Researcher: What surface does this antibody Fv cover on its target, a DUF222 domain-containing protein from Euzebya? These are the sequences, and the target's may be just one domain.

Target: MHDAKGNAVTIDLTEDTTHRRFGAATLPVGRRAQLIALQQQLEWCEQAVIRTQRDADRAMRNSDLPDAERWQAVQRLRALSWKVCREVLPLISRVPPGLRDHDAFRGVEEAGHSLRRRTEDAMRDNANYAVDLVNAANDRTPVRW

Starting design: VH: QVQLVQSGAEVKKPGSSVKVSCKASGGTFSNYAISWVRQAPGQGLEWMGWIDLLPDLTNYAQKFQGRVIITADESSNTAYMELNSLKSEDTAVYYCAKDSASNLRELARSFSIAMGIWGQGTMVTVSS VL: DIVLTQTPLSLPVSLGDQASISCRSSQSLLDFMGNTNLHWYLQKPGQSPKLLIYKVSKRYSGVPDRFSGSGSGTDFTLKISRVEAEDLGVYFCSQDHIYKPVTFGAGTKLELK

The predicted pose of the binder on its target:
């Protein structure tokens, strides 16, 4: 989880978080502010997925790259996609029902749907890239499928 | 053949911590995803979390978030699960388990945790 | 969290019987890629669990063909065509549906009458 500048942040959506420590300072934090922070984290994650997906696509299109570098790009996309699906998106389901009527929750929902769609596209690309890399390796030493 | 061998049984007091080891032999350890699952006496199975060594990623069940730390040491082919602030209800057999994937293509295509190889289990007893 | 409900919780059998164990999930396990991550394990007394069936119907290595899995969506079934003494123990279904934490069913004890 990261703030708007990529720093890791722990988000607690329980009853009262009017103040939160960050470094040596106490920051005021309300329920609206927590929902906005969650929305921003989802949006930051989506930008990270977009960048990582673009990097993997670029690596796959570069005929001069060694296979090891292409695999590294594919594995980075897999790891990010997995983390989004298993750790980031589930944060939305942890929002208490009472906060889901809050007008700020709409922004969380919209960011969550956008991140989910992007991540699912990335996972489809990642699966196809992995198949392509295996097939390219097999062209030099064929292996039956 | 992949095998997982766990550390021996432990007796702990409430409030203390336990660290269970899981040593792997066979295969390429860096390709493993290792889950930790516990079973209280006479009860069912409860997933605690996992570590994926490639790309060095961890995930914990919400119930254990903040109390469990899952790590790995590639130089010794050993995964670890540390559970802090032990309570009597943490009395259980703790298992490590490897996912069923056998190669990079399955790992790259797979977003699944089917646990194909299991350690022998480690009994942890928490009592006063 | 996804709840897996197994029925029956206890299944008395005679050797040679056909056995059928149900697992019902609280939501569909079909994901956006067409995968269904529903698995079956057997735990014999005093032993670690072992994987029998993964992704609904795929037999894990070394598992006899008398074991078969089926189902879709929310309803899944493990069948044993002819129960042998080595099949006795507790059967668990498990799911690792994308976006959700891993969970297990409560178990079905397959035991002699």
């Amino acid at each position: 989880m990261h703030d708007a500048k990529g720093n890791a942040v722990t988000i607690d959506l329980t009853e009262d978080t009017t103040h939160r420590r960050f470094g040596a300072a106490t920051l005021p934090v309300g329920r609206r502010a927590q929902l906005i922070a969650l929305q921003q984290q989802l949006e930051w994650c989506e930008q990270a997925v977009i960048r990582t997906q673009r990097d993997a696509d670029r690596a796959m299109r570069n005929s001069d790259l060694p296979d090891a570098e292409r695999w590294q790009a594919v594995q980075r996309l897999r790891a990010l996609s997995w983390k989004v699906c298993r750790e980031v998106l589930p944060l939305i389901s942890r929002v208490p029902p009472g906060l889901r009527d809050h007008d700020a929750f709409r922004g969380v929902e919209e960011a969550g749907h956008s991140l989910r769609r992007r991540t699912e596209d990335a996972m489809r690309d990642n699966a196809n890239y992995a198949v392509d890399l295996v097939n390219a390796a097999n062209d030099r030493t064929p292996v039956r499928w | 053949q992949v095998q997982l061998v766990q550390s021996g049984a432990e007796v702990k007091k409430p409030g203390s911590s336990v660290k269970v080891s899981c040593k792997a032999s066979g295969g390429t350890f860096s390709n493993y995803a290792i889950s930790w699952v516990r079973q209280a006496p006479g009860q069912g199975l409860e997933w605690m979390g996992w570590i994926d060594l490639l790309p060095d990623l961890t995930n914990y069940a919400q119930k254990f978030q903040g109390r469990v730390i899952i790590t790995a040491d590639e130089s010794s082919n050993t995964a670890y699960m540390e559970l802090n602030s032990l309570k009597s209800e943490d009395t259980a057999v703790y298992y490590c388990a490897k996912d069923s994937a056998s190669n990079l293509r399955e790992l790259a295509r797979s977003f699944s945790i089917a646990m194909g190889i299991w350690g022998q289990g480690t009994m942890v007893t928490v009592s006063s | 969290d996804i709840v897996l409900t197994q029925t029956p919780l206890s299944l008395p059998v005679s050797l040679g019987d056909q056995a059928s164990i149900s697992c019902r999930s609280s939501q569909s396990l079909l994901d956006f890629m067409g995968n269904t991550n529903l698995h079956w394990y057997l735990q014999k007394p005093g032993q670690s669990p072992k994987l029998l069936i993964y992704k609904v119907s795929k037999r894990y290595s070394g598992v006899p063909d008398r074991f078969s899995g089926s189902g879709s969506g929310t309803d899944f079934t493990l069948k044993i065509s002819r129960v042998e003494a080595e099949d006795l123990g507790v059967y668990f279904c498990s799911q690792d549906h994308i976006y959700k934490p891993v969970t297990f069913g409560a178990g079905t004890k397959l035991e002699l009458k």

Modeller: It covers a helical surface where arginines lie among hydrophobic side chains. With each chain numbered sequentially, heavy-chain CDR-H2 and CDR-H3 gather around target R78 and W82, while light-chain CDR-L1 and CDR-L3 reach target C85, L89, E120 and M123. Every structure here, and every gain, loss or tie, is computed rather than measured.

Researcher: What does heavy-chain P55V/R105K/F111Y do?

Modeller: Predicted affinity is higher, and this becomes the working design. In CDR-H2, V55 adds target R78 to the proline's contact with A79. In CDR-H3, K105 keeps target V134, gains V131 and hydrogen bonds to N135. Heavy-chain Y111 lies against target R78, W82 and M123 as phenylalanine did, trading a backbone hydrogen bond with R86 for a bond to the M123 backbone, which its hydroxyl can supply. The changes come together, so none earns sole credit.

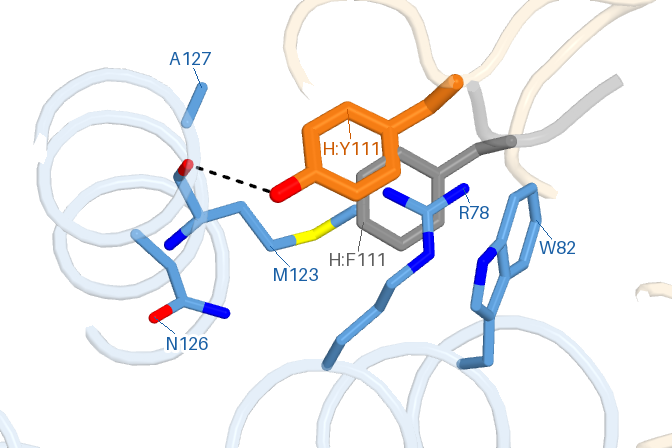
Heavy-chain F111Y near target R78, W82 and M123, with the old side chain gray, the new one orange and target residues blue. Throughout, dashed lines are the polar contacts of just the one model drawn; the text counts only contacts that most of the models share.

Researcher: How about light-chain Y99H, in CDR-L3?

Modeller: It is predicted to weaken binding, so tyrosine stays. Tyrosine rests on target C85, L89, R116 and E120 and hydrogen bonds to E120. Histidine bonds to both R116 and E120 but no longer packs against L89 or E120. Losing hydrophobic L89 may cost more than the extra polar contact returns.

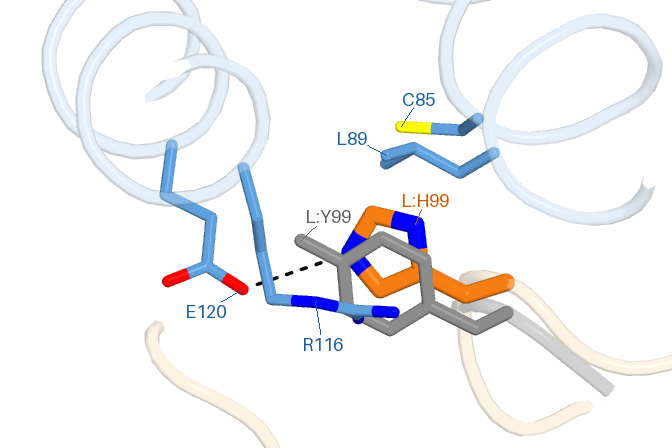
Light-chain Y99H beside target C85, L89, R116 and E120.

Researcher: And heavy-chain K105R/Y111F with light-chain K58N?

Modeller: Predicted affinity is lower, and the set is dropped. Heavy-chain R105 keeps the bond to target N135 but loses V131, while F111 has no hydroxyl for the target M123 backbone. Light-chain position 58, in CDR-L2, makes no lasting contact either way. The reversions are the likelier cause, though their effects cannot be separated.

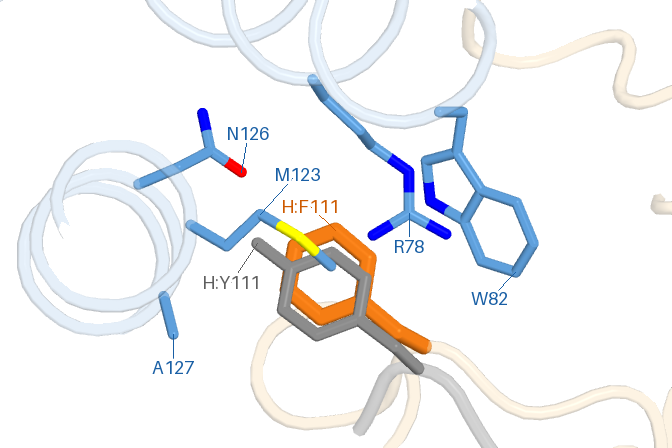
Heavy-chain Y111F near target R78, W82 and M123.

Researcher: What happens with heavy-chain N31D/L54D and light-chain F32R?

Modeller: This is expected to reduce affinity greatly and is discarded. No reliable pose emerges, so the new contacts are unknown. In the working design, heavy-chain N31 in CDR-H1 only grazes target W145, heavy-chain L54 in CDR-H2 leans on target R78, and light-chain F32 in CDR-L1 covers target E120, M123 and R124. Putting charges in place of those hydrophobic side chains is a plausible cause.

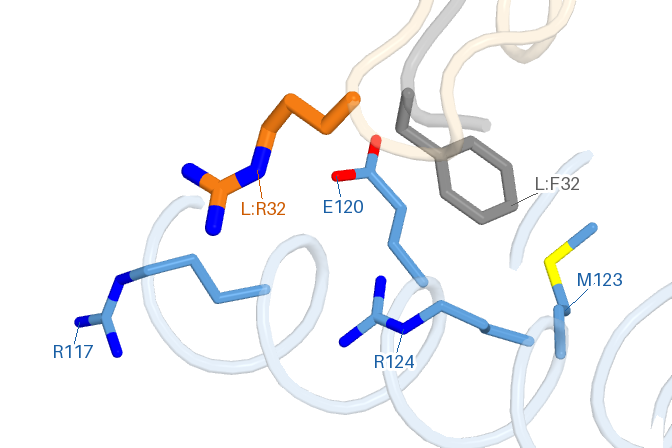
Light-chain F32R near target R117, E120, M123 and R124.

Researcher: What about heavy-chain Y111N alone?

Modeller: The change is predicted to weaken binding, so Y111 remains. Asparagine still touches target W82 and M123 and makes a backbone hydrogen bond with R86, but loses R78 and the bond to the M123 backbone. The pose shifts, and heavy-chain L54 and V55 also leave target R78. A small amide probably cannot fill the ring's space.

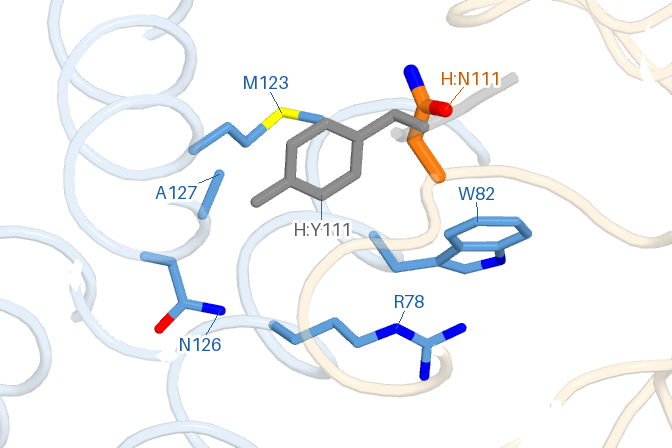
Heavy-chain Y111N near target R78, W82 and M123.

Researcher: How does heavy-chain L107F, in CDR-H3, fare?

Modeller: It is expected to enhance affinity and joins the working design. Both leucine and phenylalanine only brush target R78. Elsewhere, heavy-chain L54 gains packing on target Q75, and light-chain Y99 loses packing on target E120. These contacts do not clearly explain the gain.

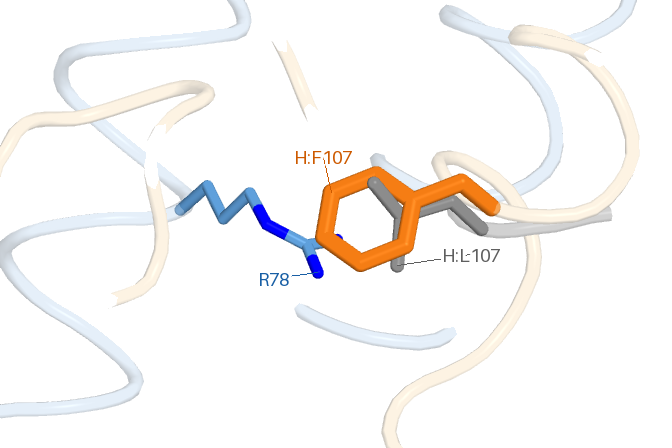
Heavy-chain L107F beside target R78.

Researcher: And heavy-chain L54I with light-chain M33I/Y99W?

Modeller: Predicted affinity is much lower, and none is kept. Heavy-chain I54 retains target R78 and the backbone bond with Q75, but stops packing against Q75. Light-chain I33, in CDR-L1, loses methionine's contact with target R124. Light-chain W99 keeps target C85 and R116 but loses L89 and the E120 hydrogen bond. The larger ring may fit poorly, though the blame cannot be assigned.

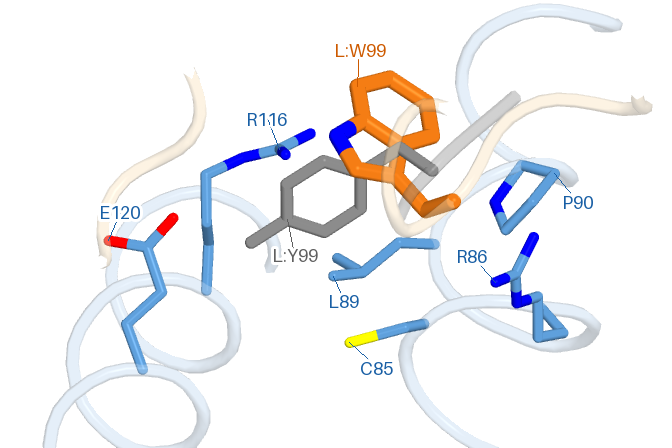
Light-chain Y99W near target C85, L89, R116 and E120.

Researcher: What does heavy-chain D52K do in CDR-H2?

Modeller: It is expected to reduce affinity, so aspartate stays. Aspartate forms a salt bridge with target R78 and a hydrogen bond with W82, whereas lysine merely rests on W82. Heavy-chain L54 loses target R78 too. A positive charge beside that arginine is probably unwelcome.

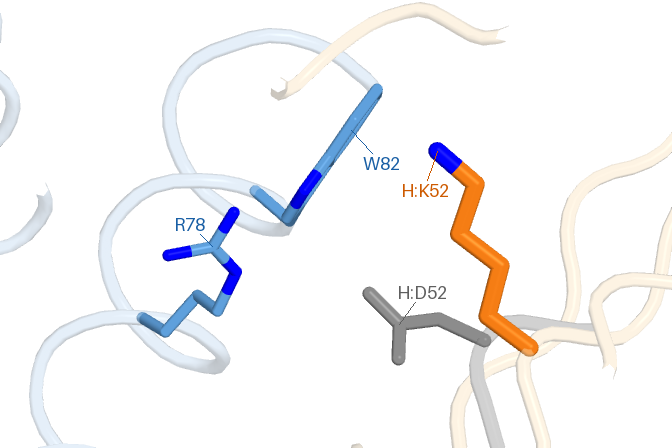
Heavy-chain D52K beside target R78 and W82.

Researcher: And light-chain K100W, in CDR-L3?

Modeller: Predicted affinity is about the same, and lysine is retained. Lysine scarcely meets target R86, and tryptophan makes only a backbone hydrogen bond with it. The ring appears to find nothing to cover.

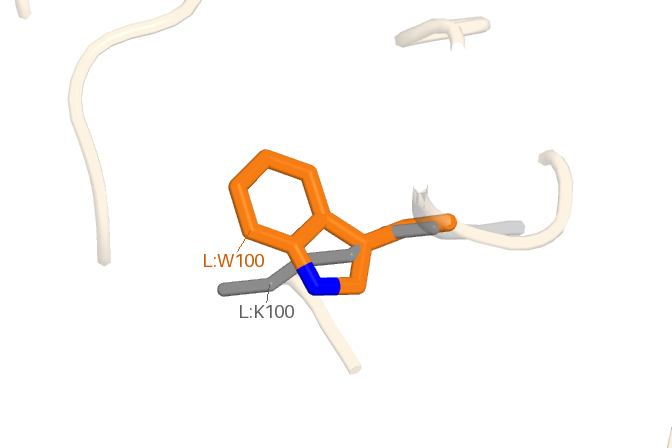
Light-chain K100W, with no target residue close enough to be drawn.

Researcher: What comes of heavy-chain L54W/L57F, both in CDR-H2?

Modeller: The pair is predicted to strengthen binding and enters the working design. W54 keeps leucine's contacts with target Q75 and R78 and extends to W71. F57 gives up target A79, stays on W82 and reaches K83, R86 and E87. Broad rings can lie against tryptophans and the aliphatic stems of charged side chains, which may explain the joint gain.

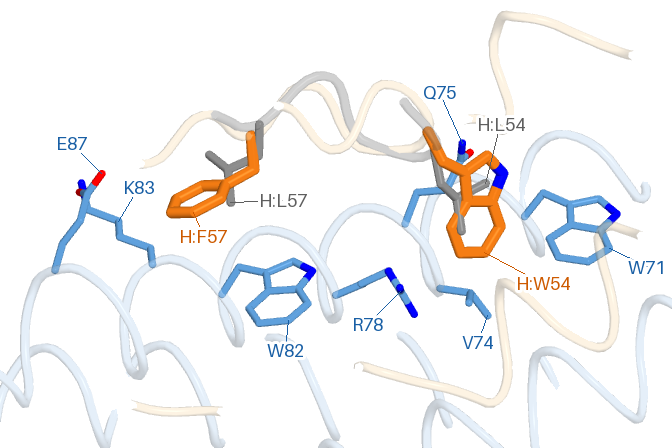
Heavy-chain L54W/L57F near target W71, Q75, R78, W82, K83 and E87.

Researcher: How about light-chain Y99F?

Modeller: Predicted affinity is essentially unchanged, and the working design stands. Phenylalanine loses the hydrogen bond to target E120 but packs against it, while keeping C85, L89 and R116. The hydroxyl seems dispensable.

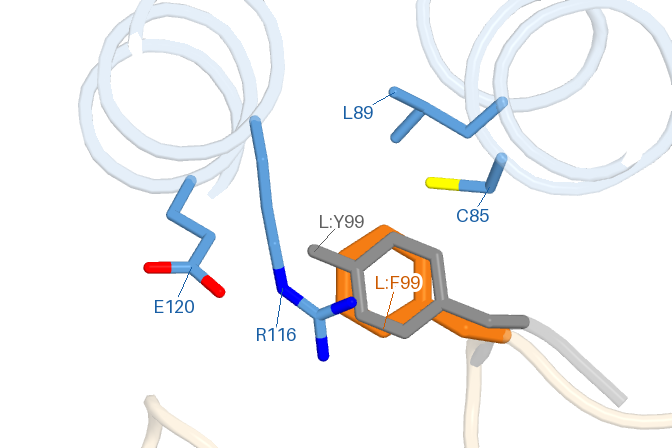
Light-chain Y99F beside target C85, L89, R116 and E120.

Researcher: And heavy-chain D52N with light-chain P101S?

Modeller: No real change in affinity is expected, so neither is adopted. Heavy-chain N52 loses the salt bridge to target R78 and only skims W82. Light-chain S101, in CDR-L3, loses proline's faint touch on target R86. Unless these changes offset each other, the salt bridge is optional, and lysine's trouble at heavy-chain position 52 more likely comes from its charge or length.

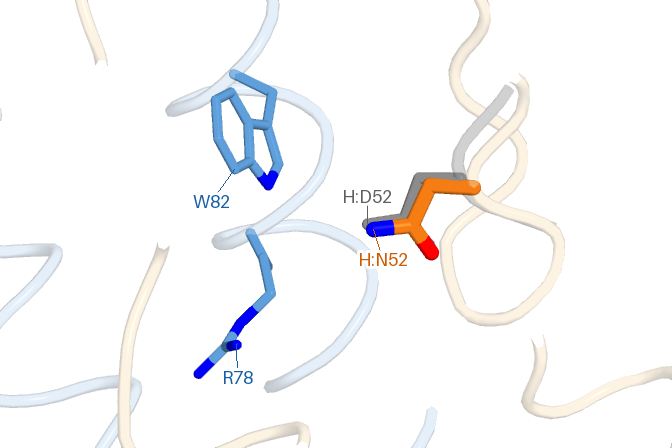
Heavy-chain D52N beside target R78 and W82.

Researcher: What does light-chain M33I do by itself?

Modeller: It leaves predicted affinity about level, and methionine stays. Methionine lies against target R124, which isoleucine hardly reaches. That contact seems minor, pointing to heavy-chain L54I, light-chain Y99W or the combination as the source of the earlier large drop.

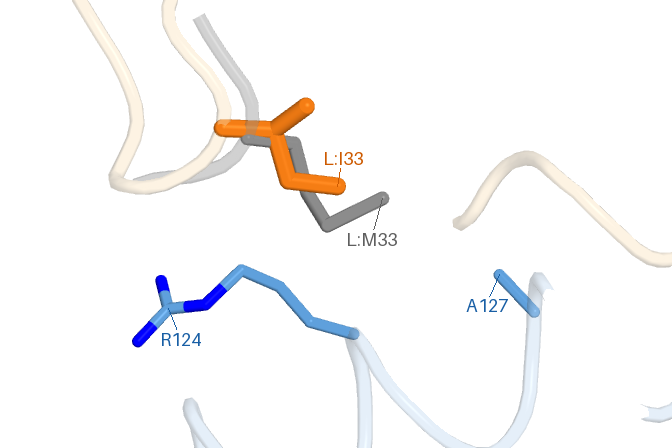
Light-chain M33I near target R124 and A127.

Researcher: And heavy-chain W54F?

Modeller: Binding is predicted to be much the same, so W54 remains. Phenylalanine preserves the packing on target W71, Q75 and R78 and the backbone bond with Q75. Either ring apparently spans this patch.

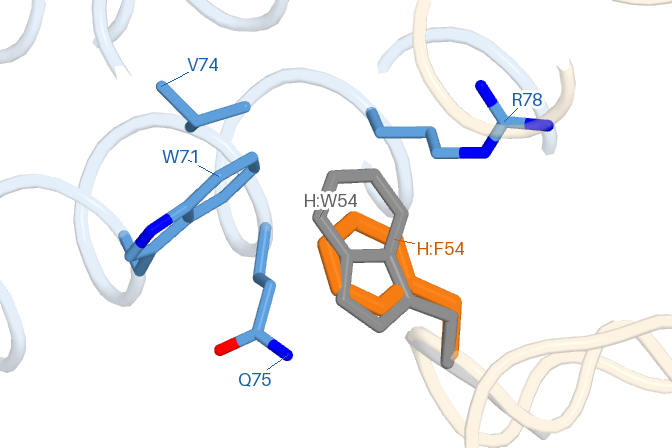
Heavy-chain W54F near target W71, V74, Q75 and R78.

Researcher: What about heavy-chain A108G, in CDR-H3?

Modeller: The expected effect on affinity is neutral, and alanine is kept. Both residues make a backbone hydrogen bond with target R78, so the methyl group seems to add little.

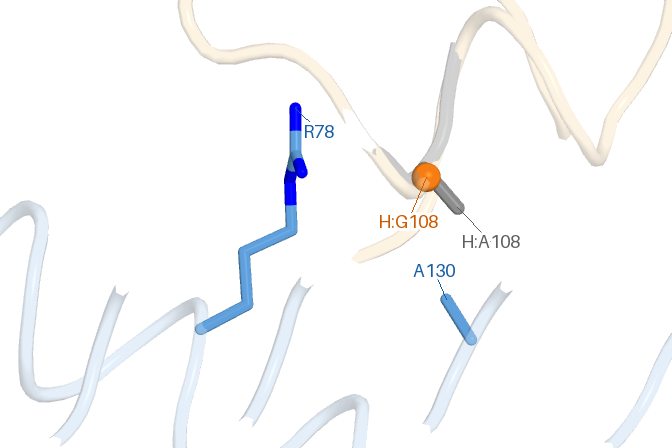
Heavy-chain A108G near target R78 and A130.

Researcher: How does light-chain Y99E fare?

Modeller: Predicted affinity holds about steady, and tyrosine stays. Glutamate loses target C85 and the E120 bond, but keeps L89 and forms a salt bridge with R116. Light-chain F32 leaves target R124 for C85 and L89, and heavy-chain Y111 loses its bond to target M123. The gains may balance the losses. Both tolerated replacements keep target L89, whereas histidine and tryptophan lose it.

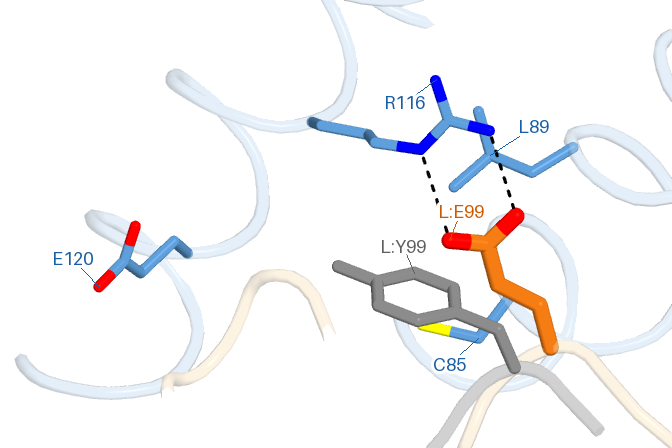
Light-chain Y99E beside target C85, L89, R116 and E120.

Researcher: And heavy-chain F57N?

Modeller: It is predicted to weaken binding, so phenylalanine stays. The ring covers target W82, K83, R86 and E87, while asparagine makes only glancing contact with A79, W82 and K83. This isolated change suggests that bulky packing matters here.

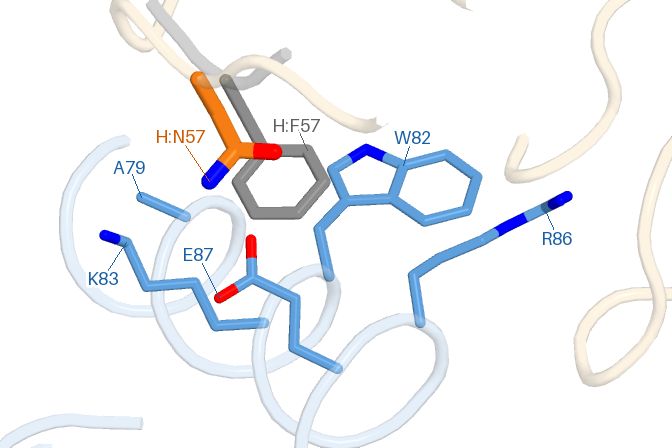
Heavy-chain F57N near target A79, W82, K83, R86 and E87.

Researcher: Which design is best overall?

Modeller: The working design, with heavy-chain L54W/P55V/L57F/R105K/L107F/F111Y and the original light chain. Its predicted affinity is far higher than at the start, and its interface is modelled with confidence.

Final design: VH: QVQLVQSGAEVKKPGSSVKVSCKASGGTFSNYAISWVRQAPGQGLEWMGWIDLWVDFTNYAQKFQGRVIITADESSNTAYMELNSLKSEDTAVYYCAKDSASNLKEFARSYSIAMGIWGQGTMVTVSS VL: DIVLTQTPLSLPVSLGDQASISCRSSQSLLDFMGNTNLHWYLQKPGQSPKLLIYKVSKRYSGVPDRFSGSGSGTDFTLKISRVEAEDLGVYFCSQDHIYKPVTFGAGTKLELK

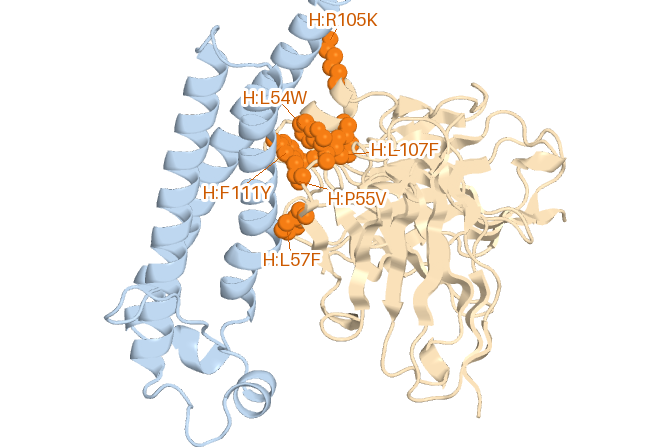
The whole final complex, with the target pale blue, the binder pale orange and side chains that differ from the start as orange spheres.

Researcher: So what does this target want from a binder?

Modeller: The predictions favor aromatic cover around target R78 and W82: tryptophan or phenylalanine at heavy-chain 54, phenylalanine at 57 and tyrosine at 111, which also bonds to the target M123 backbone. Heavy-chain F107 is favored for unclear reasons, while V55 and K105 are supported only in combination. Heavy-chain 52 suits aspartate and apparently tolerates asparagine.

Light-chain 99 does best with side chains that keep target L89, namely tyrosine, phenylalanine or glutamate. Light-chain F32 covers target E120, M123 and R124 and seems worth keeping, while light-chain 33 and 100 and heavy-chain 108 tolerate the replacements tried.

The predictions argue against small polar residues at heavy-chain 57 and 111, lysine at heavy-chain 52 and histidine at light-chain 99. Less certainly, since they appear only in combinations, they disfavor aspartate at heavy-chain 54, arginine at light-chain 32 and tryptophan at light-chain 99.